# Reading a minibinder's interface with a pirin domain

Our target is a pirin N-terminal domain-containing protein from Gammaproteobacteria. The site we care about has two parts: a pocket built mostly from strands, where acidic residues sit among histidines and aromatic rings, and beside it a helix that offers both charged and hydrophobic side chains.

Here is the target sequence: MNTRVVQQILPARSSRDGDGVRIQRVVGQRQHDMDPFLMLDEIRSDDQADYVGGFPPHPHRGIETLTYMLSGGFVHEDDFGNRGELRNGGAQWMSSGRGIIHSEMPLIHEGLLHGFQLWINLPAAHKLKAPEYRQATAEELPLITLENGATLRVFGGSWQLDGRTLGSPLDSMAAAARSLDLHLPAATALRLELPASDTLLAYVYEGALEVGSTIQKGQLVRFSTGEQVTLTAGKQGVRLLLLAGTPLGEPIVQHGPFVMNTEAEIRQAIADYHAGSLSNTH

And here is our starting design, a minibinder of 89 residues: SLMEKYEKLVIKNVNSADIAYKLLIENIEEFIEEEGIEDTKLFNSFIEDLKKEKEEAKKLPPEERRKKITEDLQEVLIVLRFYKHPSGR

In silico complex, binder last:
Amino acid sequence: MNTRVVQQILPARSSRDGDGVRIQRVVGQRQHDMDPFLMLDEIRSDDQADYVGGFPPHPHRGIETLTYMLSGGFVHEDDFGNRGELRNGGAQWMSSGRGIIHSEMPLIHEGLLHGFQLWINLPAAHKLKAPEYRQATAEELPLITLENGATLRVFGGSWQLDGRTLGSPLDSMAAAARSLDLHLPAATALRLELPASDTLLAYVYEGALEVGSTIQKGQLVRFSTGEQVTLTAGKQGVRLLLLAGTPLGEPIVQHGPFVMNTEAEIRQAIADYHAGSLSNTH
Amino acid sequence: SLMEKYEKLVIKNVNSADIAYKLLIENIEEFIEEEGIEDTKLFNSFIEDLKKEKEEAKKLPPEERRKKITEDLQEVLIVLRFYKHPSGR
Repeated sequence: MNTRVVQQILPARSSRDGDGVRIQRVVGQRQHDMDPFLMLDEIRSDDQADYVGGFPPHPHRGIETLTYMLSGGFVHEDDFGNRGELRNGGAQWMSSGRGIIHSEMPLIHEGLLHGFQLWINLPAAHKLKAPEYRQATAEELPLITLENGATLRVFGGSWQLDGRTLGSPLDSMAAAARSLDLHLPAATALRLELPASDTLLAYVYEGALEVGSTIQKGQLVRFSTGEQVTLTAGKQGVRLLLLAGTPLGEPIVQHGPFVMNTEAEIRQAIADYHAGSLSNTH
Repeated sequence: SLMEKYEKLVIKNVNSADIAYKLLIENIEEFIEEEGIEDTKLFNSFIEDLKKEKEEAKKLPPEERRKKITEDLQEVLIVLRFYKHPSGR
């Protein structure tokens, strides 16, 4: 019945993270603005000085990450012995659960390094689960072109689009989180149907999106609740990430790499990290 | 840096729970002010824990007390370092 409208526009802000990596970061103004998502980072640079330091070993508890590369790549290594090279068009999922220590180091690359990392909150019941890691190559992710010339790649979860189900092999994210990369050429639109109470976010990284308001490059729109939305390209077309998931509606306490439900749980995560028992890889 | 200053001061005073925990709390309080932190709820929780840890440390034999103070120092330093690196690097 209800059509989704713009509820909030969140700008990406320039920041540095890891060992000096220049990023564009979207976070909510309030804790639950992006629930079940916590954060979206975009890395986009053709200057190696902006990313060569990478993300040296660091811990996580209570979250998942979904990383998607348009060009260039990163190497994941962790204290469970996983190693994965993420390259053009591929995606990788890491569920930290009760704890993981990992690094994310850039592959040597000439030209544009362009990728995204999405943080997905774990429900309280799963924040201490065993860690998991999986990745998919560009060839393993569904990529379709619609009759109107729109193209999309589903890099997380499943979507119902154009009368069909498009599913990524990365399909175990918390909160039924799902994601795709959409290109709408000028003068095109895409109509979506989804559960009315699911969060729907769109992050524009090229061109502009017309949804009653114009959403510019570097902006994330949070849509109102509703069963449907029509995404319309601006005059130059649009490229965007589309993110959906079931809101958790649970308390959020974040301190650096740790996202839990209470201050006591954050204190426990820090104690476990200090003691060398965060991941229990003994 | 502020964290380096307090690390040295706590280590120099590791034999006195009263002085060491005062310094640990001051480290957090000065960090809050230096960084302009507005939402201090988590930091206040750590401070309240340190007050309790002080009373527990005073009950310990000297060697165990020094070890506990050193461990609590390292946890404070972790808390402060991770604030400066919000994505966990």

Every structure and outcome we discuss is a computed prediction, plausible but untested by experiment.

The binder meets the target with its third and fourth helices and the loop that follows them. We compare each trial with the baseline, meaning the best design so far, and keep a mutation only if it improves on that.

## Trial 1: F46G

We begin in the binder's third helix with F46G, which is predicted to bind worse. Phe46 only grazes the target's Arg267, as does the glycine, so direct contacts tell us little. Nearby, though, the binder's Phe43 loses its packing against the target's His255. Glycine tends to destabilize helices, and removing the ring may leave this stretch poorly supported. We keep the phenylalanine.

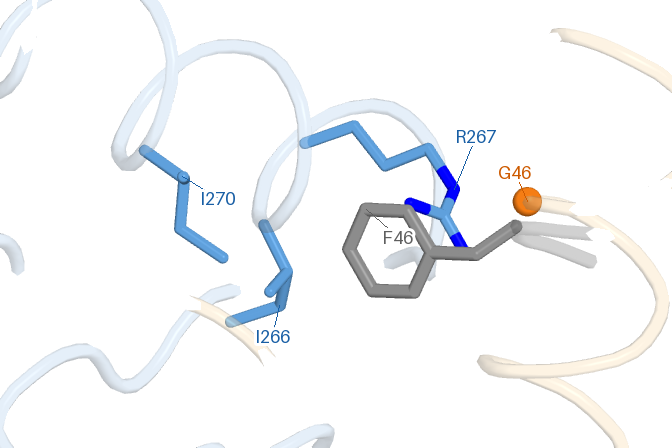
F46G, with the old side chain in gray, the new residue in orange, and the target's Ile266, Arg267 and Ile270 in blue. Dashes in these pictures mark polar contacts in a single prediction; the text counts only contacts that most of the models share.

## Trial 2: F43H

One turn back along that helix, F43H is also predicted to bind worse. Phe43 rests against the target's His255, whereas a histidine hardly reaches it. The smaller, more polar ring probably makes a poorer packing surface, and the starting design remains our baseline.

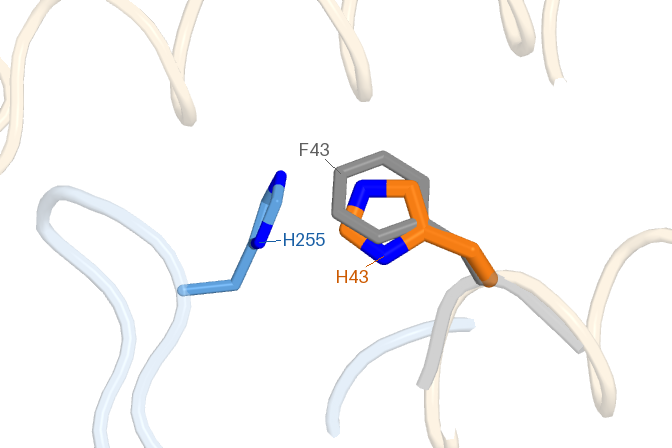
F43H beside the target's His255.

## Trial 3: L42Y

Next door we try L42Y, and predicted binding is far worse. Leu42 lies against the target's His255, Glu263 and Ile266. Tyrosine keeps those partners and adds Arg267, but over in the fourth helix, the binder's Glu75 loses contact with the target's His274. One reading is that the bulky ring changes how both helices sit. Leucine stays.

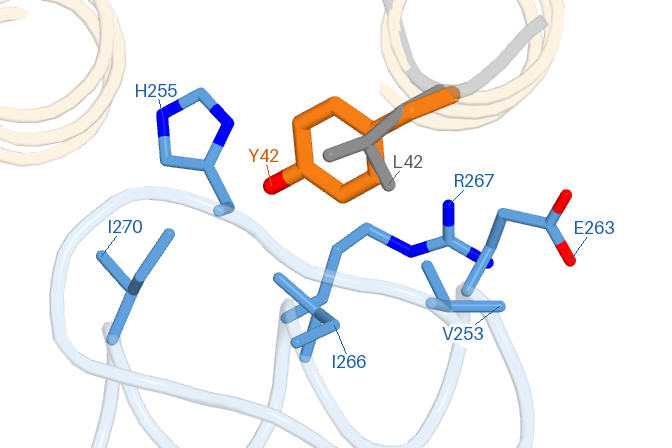
L42Y among the target's Val253, His255, Glu263, Ile266, Arg267 and Ile270.

## Trial 4: R89V

At the binder's C-terminus, R89V leaves predicted binding about the same. Arg89 merely brushes the target's Asp17, Gly18 and His58, while valine settles against Pro56. The binder's loop rearranges too: its Pro86 gains the target's Gly256, and its Ser87 trades the target's Trp119 for His58. These shifts appear to bring no net benefit, so we retain arginine.

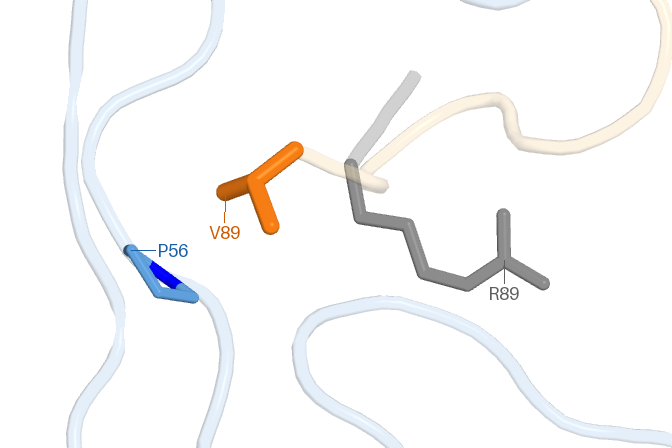
R89V near the target's Pro56, with the old binder laid onto the new pose.

## Trial 5: S87Y

In the same loop, S87Y is predicted to bind better. Serine makes a hydrogen bond to the target's Asp17 and touches Trp119. Tyrosine reaches across the target's pocket, packing against Asp17, Met39, Asp41, Phe55, His58, Gln117 and Trp119. It hydrogen-bonds to Asp41 and Gln117 and has a backbone hydrogen bond with His58. Meanwhile, the binder's Pro86 picks up the target's Arg25, Met39 and Trp119.

Why might tyrosine suit this pocket? The lining is partly aromatic and partly polar, and tyrosine brings a ring for the one and a hydroxyl for the other. S87Y joins the baseline.

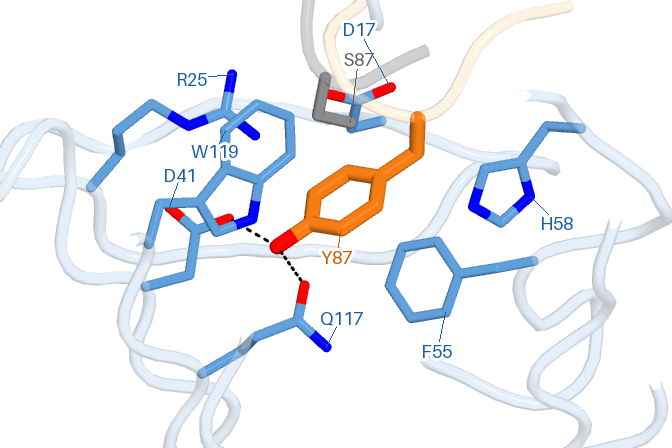
S87Y with the target's Asp17, Arg25, Asp41, Phe55, His58, Gln117 and Trp119.

## Trial 6: D49E

Back in the third helix, the model predicts better binding for D49E. Asp49 touches the target's Arg267 and forms a salt bridge with it. Glutamate, with the same charge and an extra methylene, keeps the packing but shows no salt bridge in this structure. Longer reach could help, though the contacts do not explain the gain. Our baseline is now D49E/S87Y.

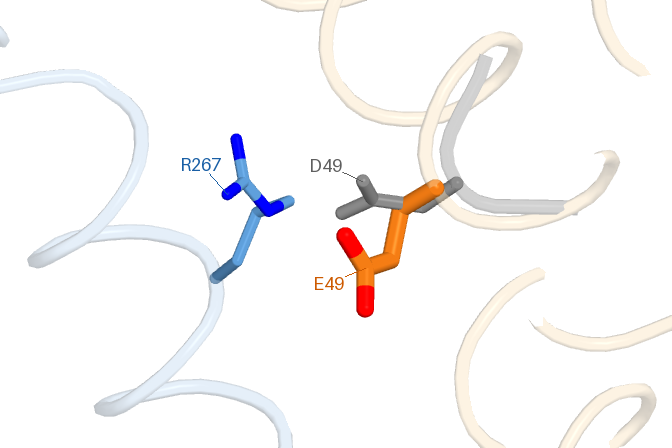
D49E next to the target's Arg267.

## Trial 7: F82L

Now to the fourth helix, where F82L is predicted to bind far worse. Phe82 nestles among the target's Pro59, Pro257, Phe258 and Tyr273, and leucine no longer reaches Pro59. The binder's Glu49 and Glu75 also lose their packing against the target's Arg267 and Ala271, respectively, although its Tyr87 gains a backbone hydrogen bond with Asp17. Prolines and aromatic residues pack well against a flat ring, which a branched side chain probably cannot imitate. We keep Phe82.

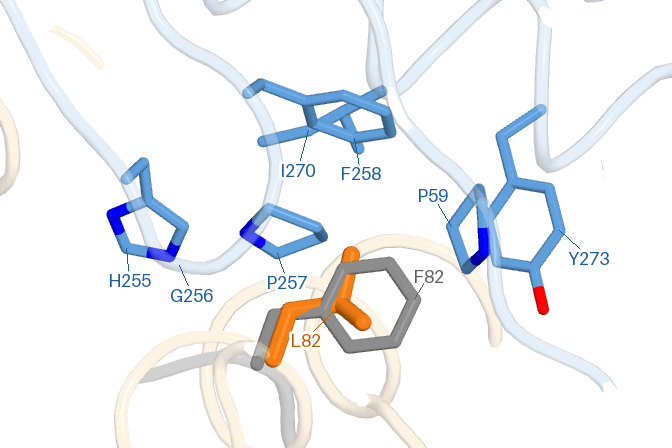
F82L amid target residues including Pro59, Pro257, Phe258 and Tyr273.

## Trial 8: Y87R

Returning to the loop with Y87R, we get worse predicted binding. Arginine forms salt bridges with the target's Asp17 and Asp41 and keeps a hydrogen bond to Gln117. But it gives up tyrosine's packing against Met39, Asp41 and Gln117, and brings a positive charge close to the target's Arg25. The binder's Pro86 loses Met39 as well. Lost packing and charge repulsion seem to outweigh the new salt bridges, so tyrosine stays.

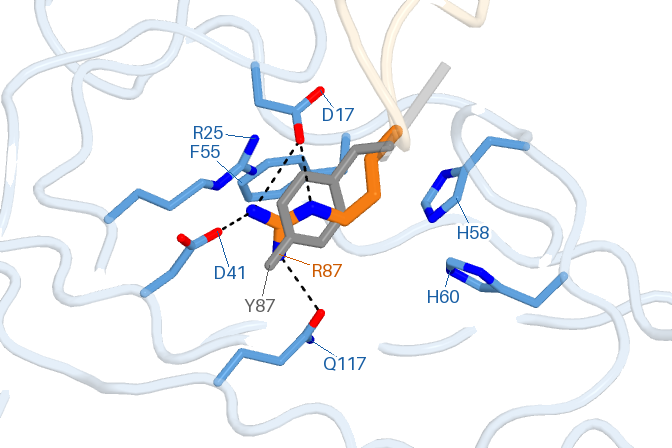
Y87R with target residues including Asp17, Arg25, Asp41 and Gln117.

## Trial 9: V79L

V79L, in the fourth helix, is predicted to bind better. Both valine and leucine lie against the target's His255 and Ile270, and both have a backbone hydrogen bond with His255. With the partners unchanged, we can only infer that the larger side chain fills the space more snugly. We carry it forward, making the baseline D49E/V79L/S87Y.

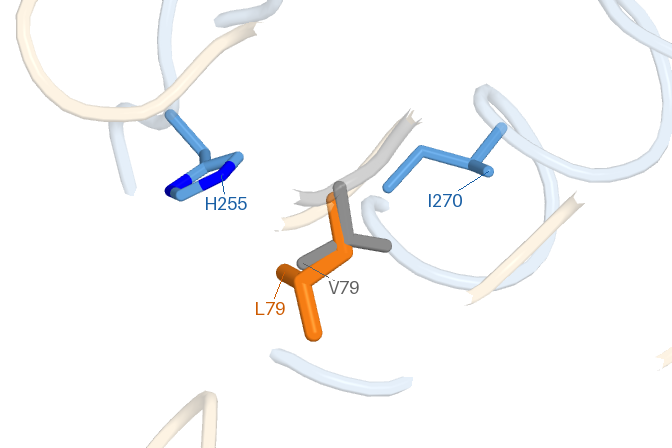
V79L alongside the target's His255 and Ile270.

## Trial 10: I78W

With I78W, one residue earlier, the prediction is for worse binding. Ile78 spans Ile270, Tyr273 and His274 on the target's helix. Tryptophan holds on to Tyr273 alone, and the binder's Glu75 also comes away from Ile270. The broad, rigid ring is probably too large to sit well between the helices. The baseline keeps isoleucine.

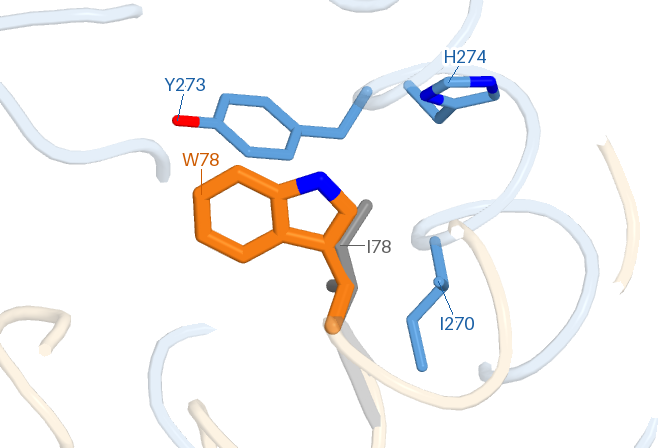
I78W facing the target's Ile270, Tyr273 and His274.

## Trial 11: F82Y

F82Y adds just a hydroxyl in the fourth helix, and the design is predicted to bind worse. The ring still meets the target's Pro59, Pro257 and Tyr273 but loses Phe258. Farther off, the binder's Tyr87 gains hydrogen bonds with the target's Asp17 and Trp119, while losing its bond to Asp41 and its packing against Gln117. The salt bridge from the binder's Lys41 to the target's Glu263 goes too. Taken with the leucine result, this suggests a preference for a plain, nonpolar aromatic ring, and Phe82 remains.

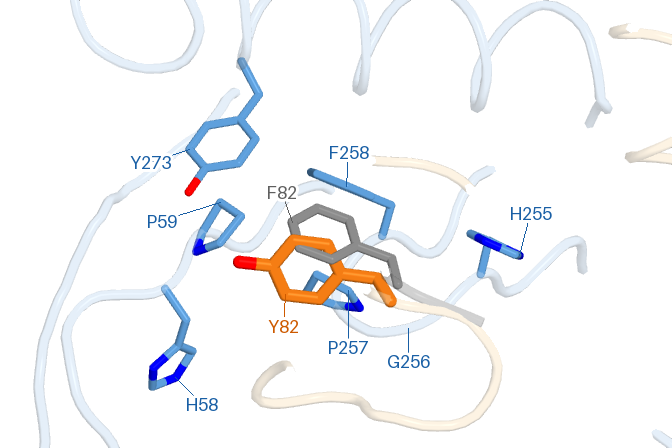
F82Y with target residues including Pro59, Pro257, Phe258 and Tyr273.

## Trial 12: Y87W

What about a larger ring in the loop? Y87W is predicted to bind worse. Tryptophan keeps a hydrogen bond to the target's Asp41 and newly touches Glu104. However, it loses tyrosine's contacts with Met39, His58 and Trp119, along with the hydrogen bond to Gln117. The binder's Lys41 again loses its salt bridge. Shape apparently matters as well as aromatic character, and we stay with tyrosine.

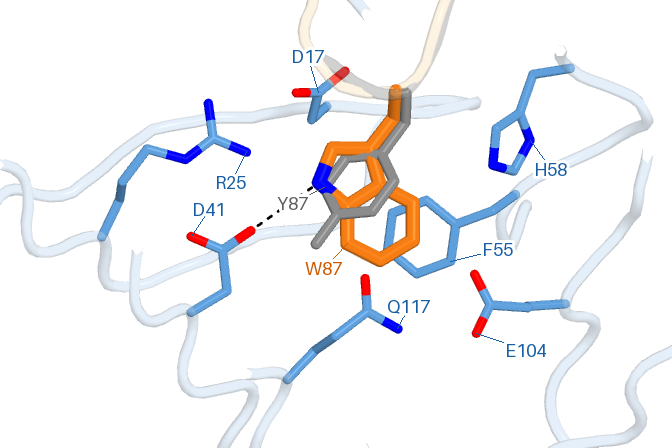
Y87W among the target's Asp17, Arg25, Asp41, Phe55, His58, Glu104 and Gln117.

## Trial 13: P86Q

For the neighboring loop mutation, P86Q, predicted binding is far worse. Pro86 sits against the target's Arg25, Met39 and Trp119. The glutamine variant cannot be placed reliably on the target, so we have no new contacts to interpret. Proline restricts the backbone, and it may hold the loop in a shape that presents Tyr87 to the pocket. We leave it in place.

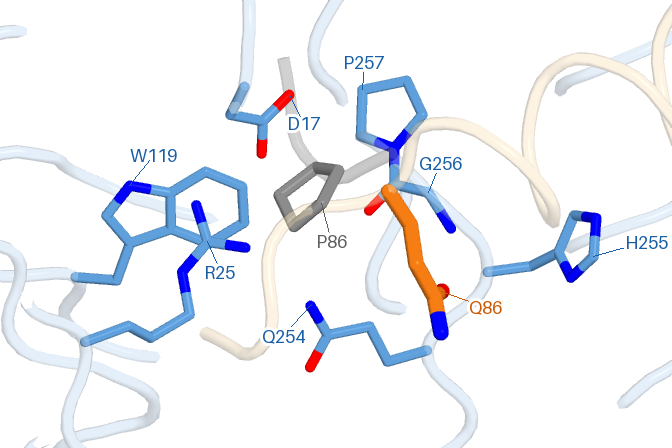
P86Q, with the variant laid onto the earlier design's pose, near target residues including Arg25, Trp119 and Gln254.

## Trial 14: Y87D

Y87D puts an acid in the loop and is predicted to bind worse. Tyrosine's packing and hydrogen bonds disappear, and the aspartate sits near the target's Asp17, another negative charge. The binder's Pro86 also loses the target's Arg25 and Met39, and its Phe43 loses His255. An underfilled pocket and repulsion probably both contribute. The baseline stands.

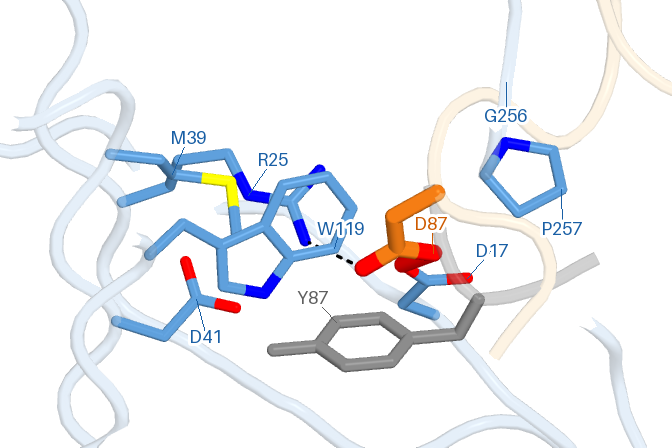
Y87D near target residues including Asp17, Arg25, Met39, Asp41 and Trp119.

## The resulting design: D49E/V79L/S87Y

Our best design carries D49E/V79L/S87Y. It is predicted to bind far better than the start, and its interface is modelled with confidence.

Here is its sequence: SLMEKYEKLVIKNVNSADIAYKLLIENIEEFIEEEGIEDTKLFNSFIEELKKEKEEAKKLPPEERRKKITEDLQEVLILLRFYKHPYGR

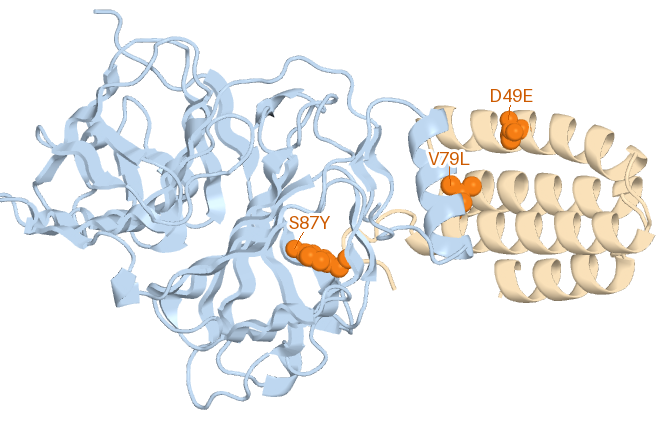
The whole final complex, with the target in pale blue, the binder in pale orange, and the side chains that differ from the start as orange spheres.

So what does this target want from a binder? In the pocket, the predictions favor tyrosine at binder position 87, where it combines broad packing with hydrogen bonds to the target's Asp41 and Gln117, and proline beside it at 86. On the fourth helix, they favor phenylalanine at 82 against the target's prolines and aromatic rings, with isoleucine at 78 and leucine at 79 covering the target's Ile270.

On the third helix, they favor Leu42 and Phe43 against the target's His255, and Phe46, which in the final model rests against the target's Arg267 and Ile270. Complementary charges accompany this packing: in that model, the binder's Lys41 and Glu49 form salt bridges with the target's Glu263 and Arg267, respectively.

As for what to avoid, the predictions argue against bulky rings at 42 and 78, histidine at 43, glycine at 46, leucine or tyrosine at 82, glutamine at 86, and a charge or an oversized ring at 87. They favor side chains that match both the shape and the polarity of their own patch of the target.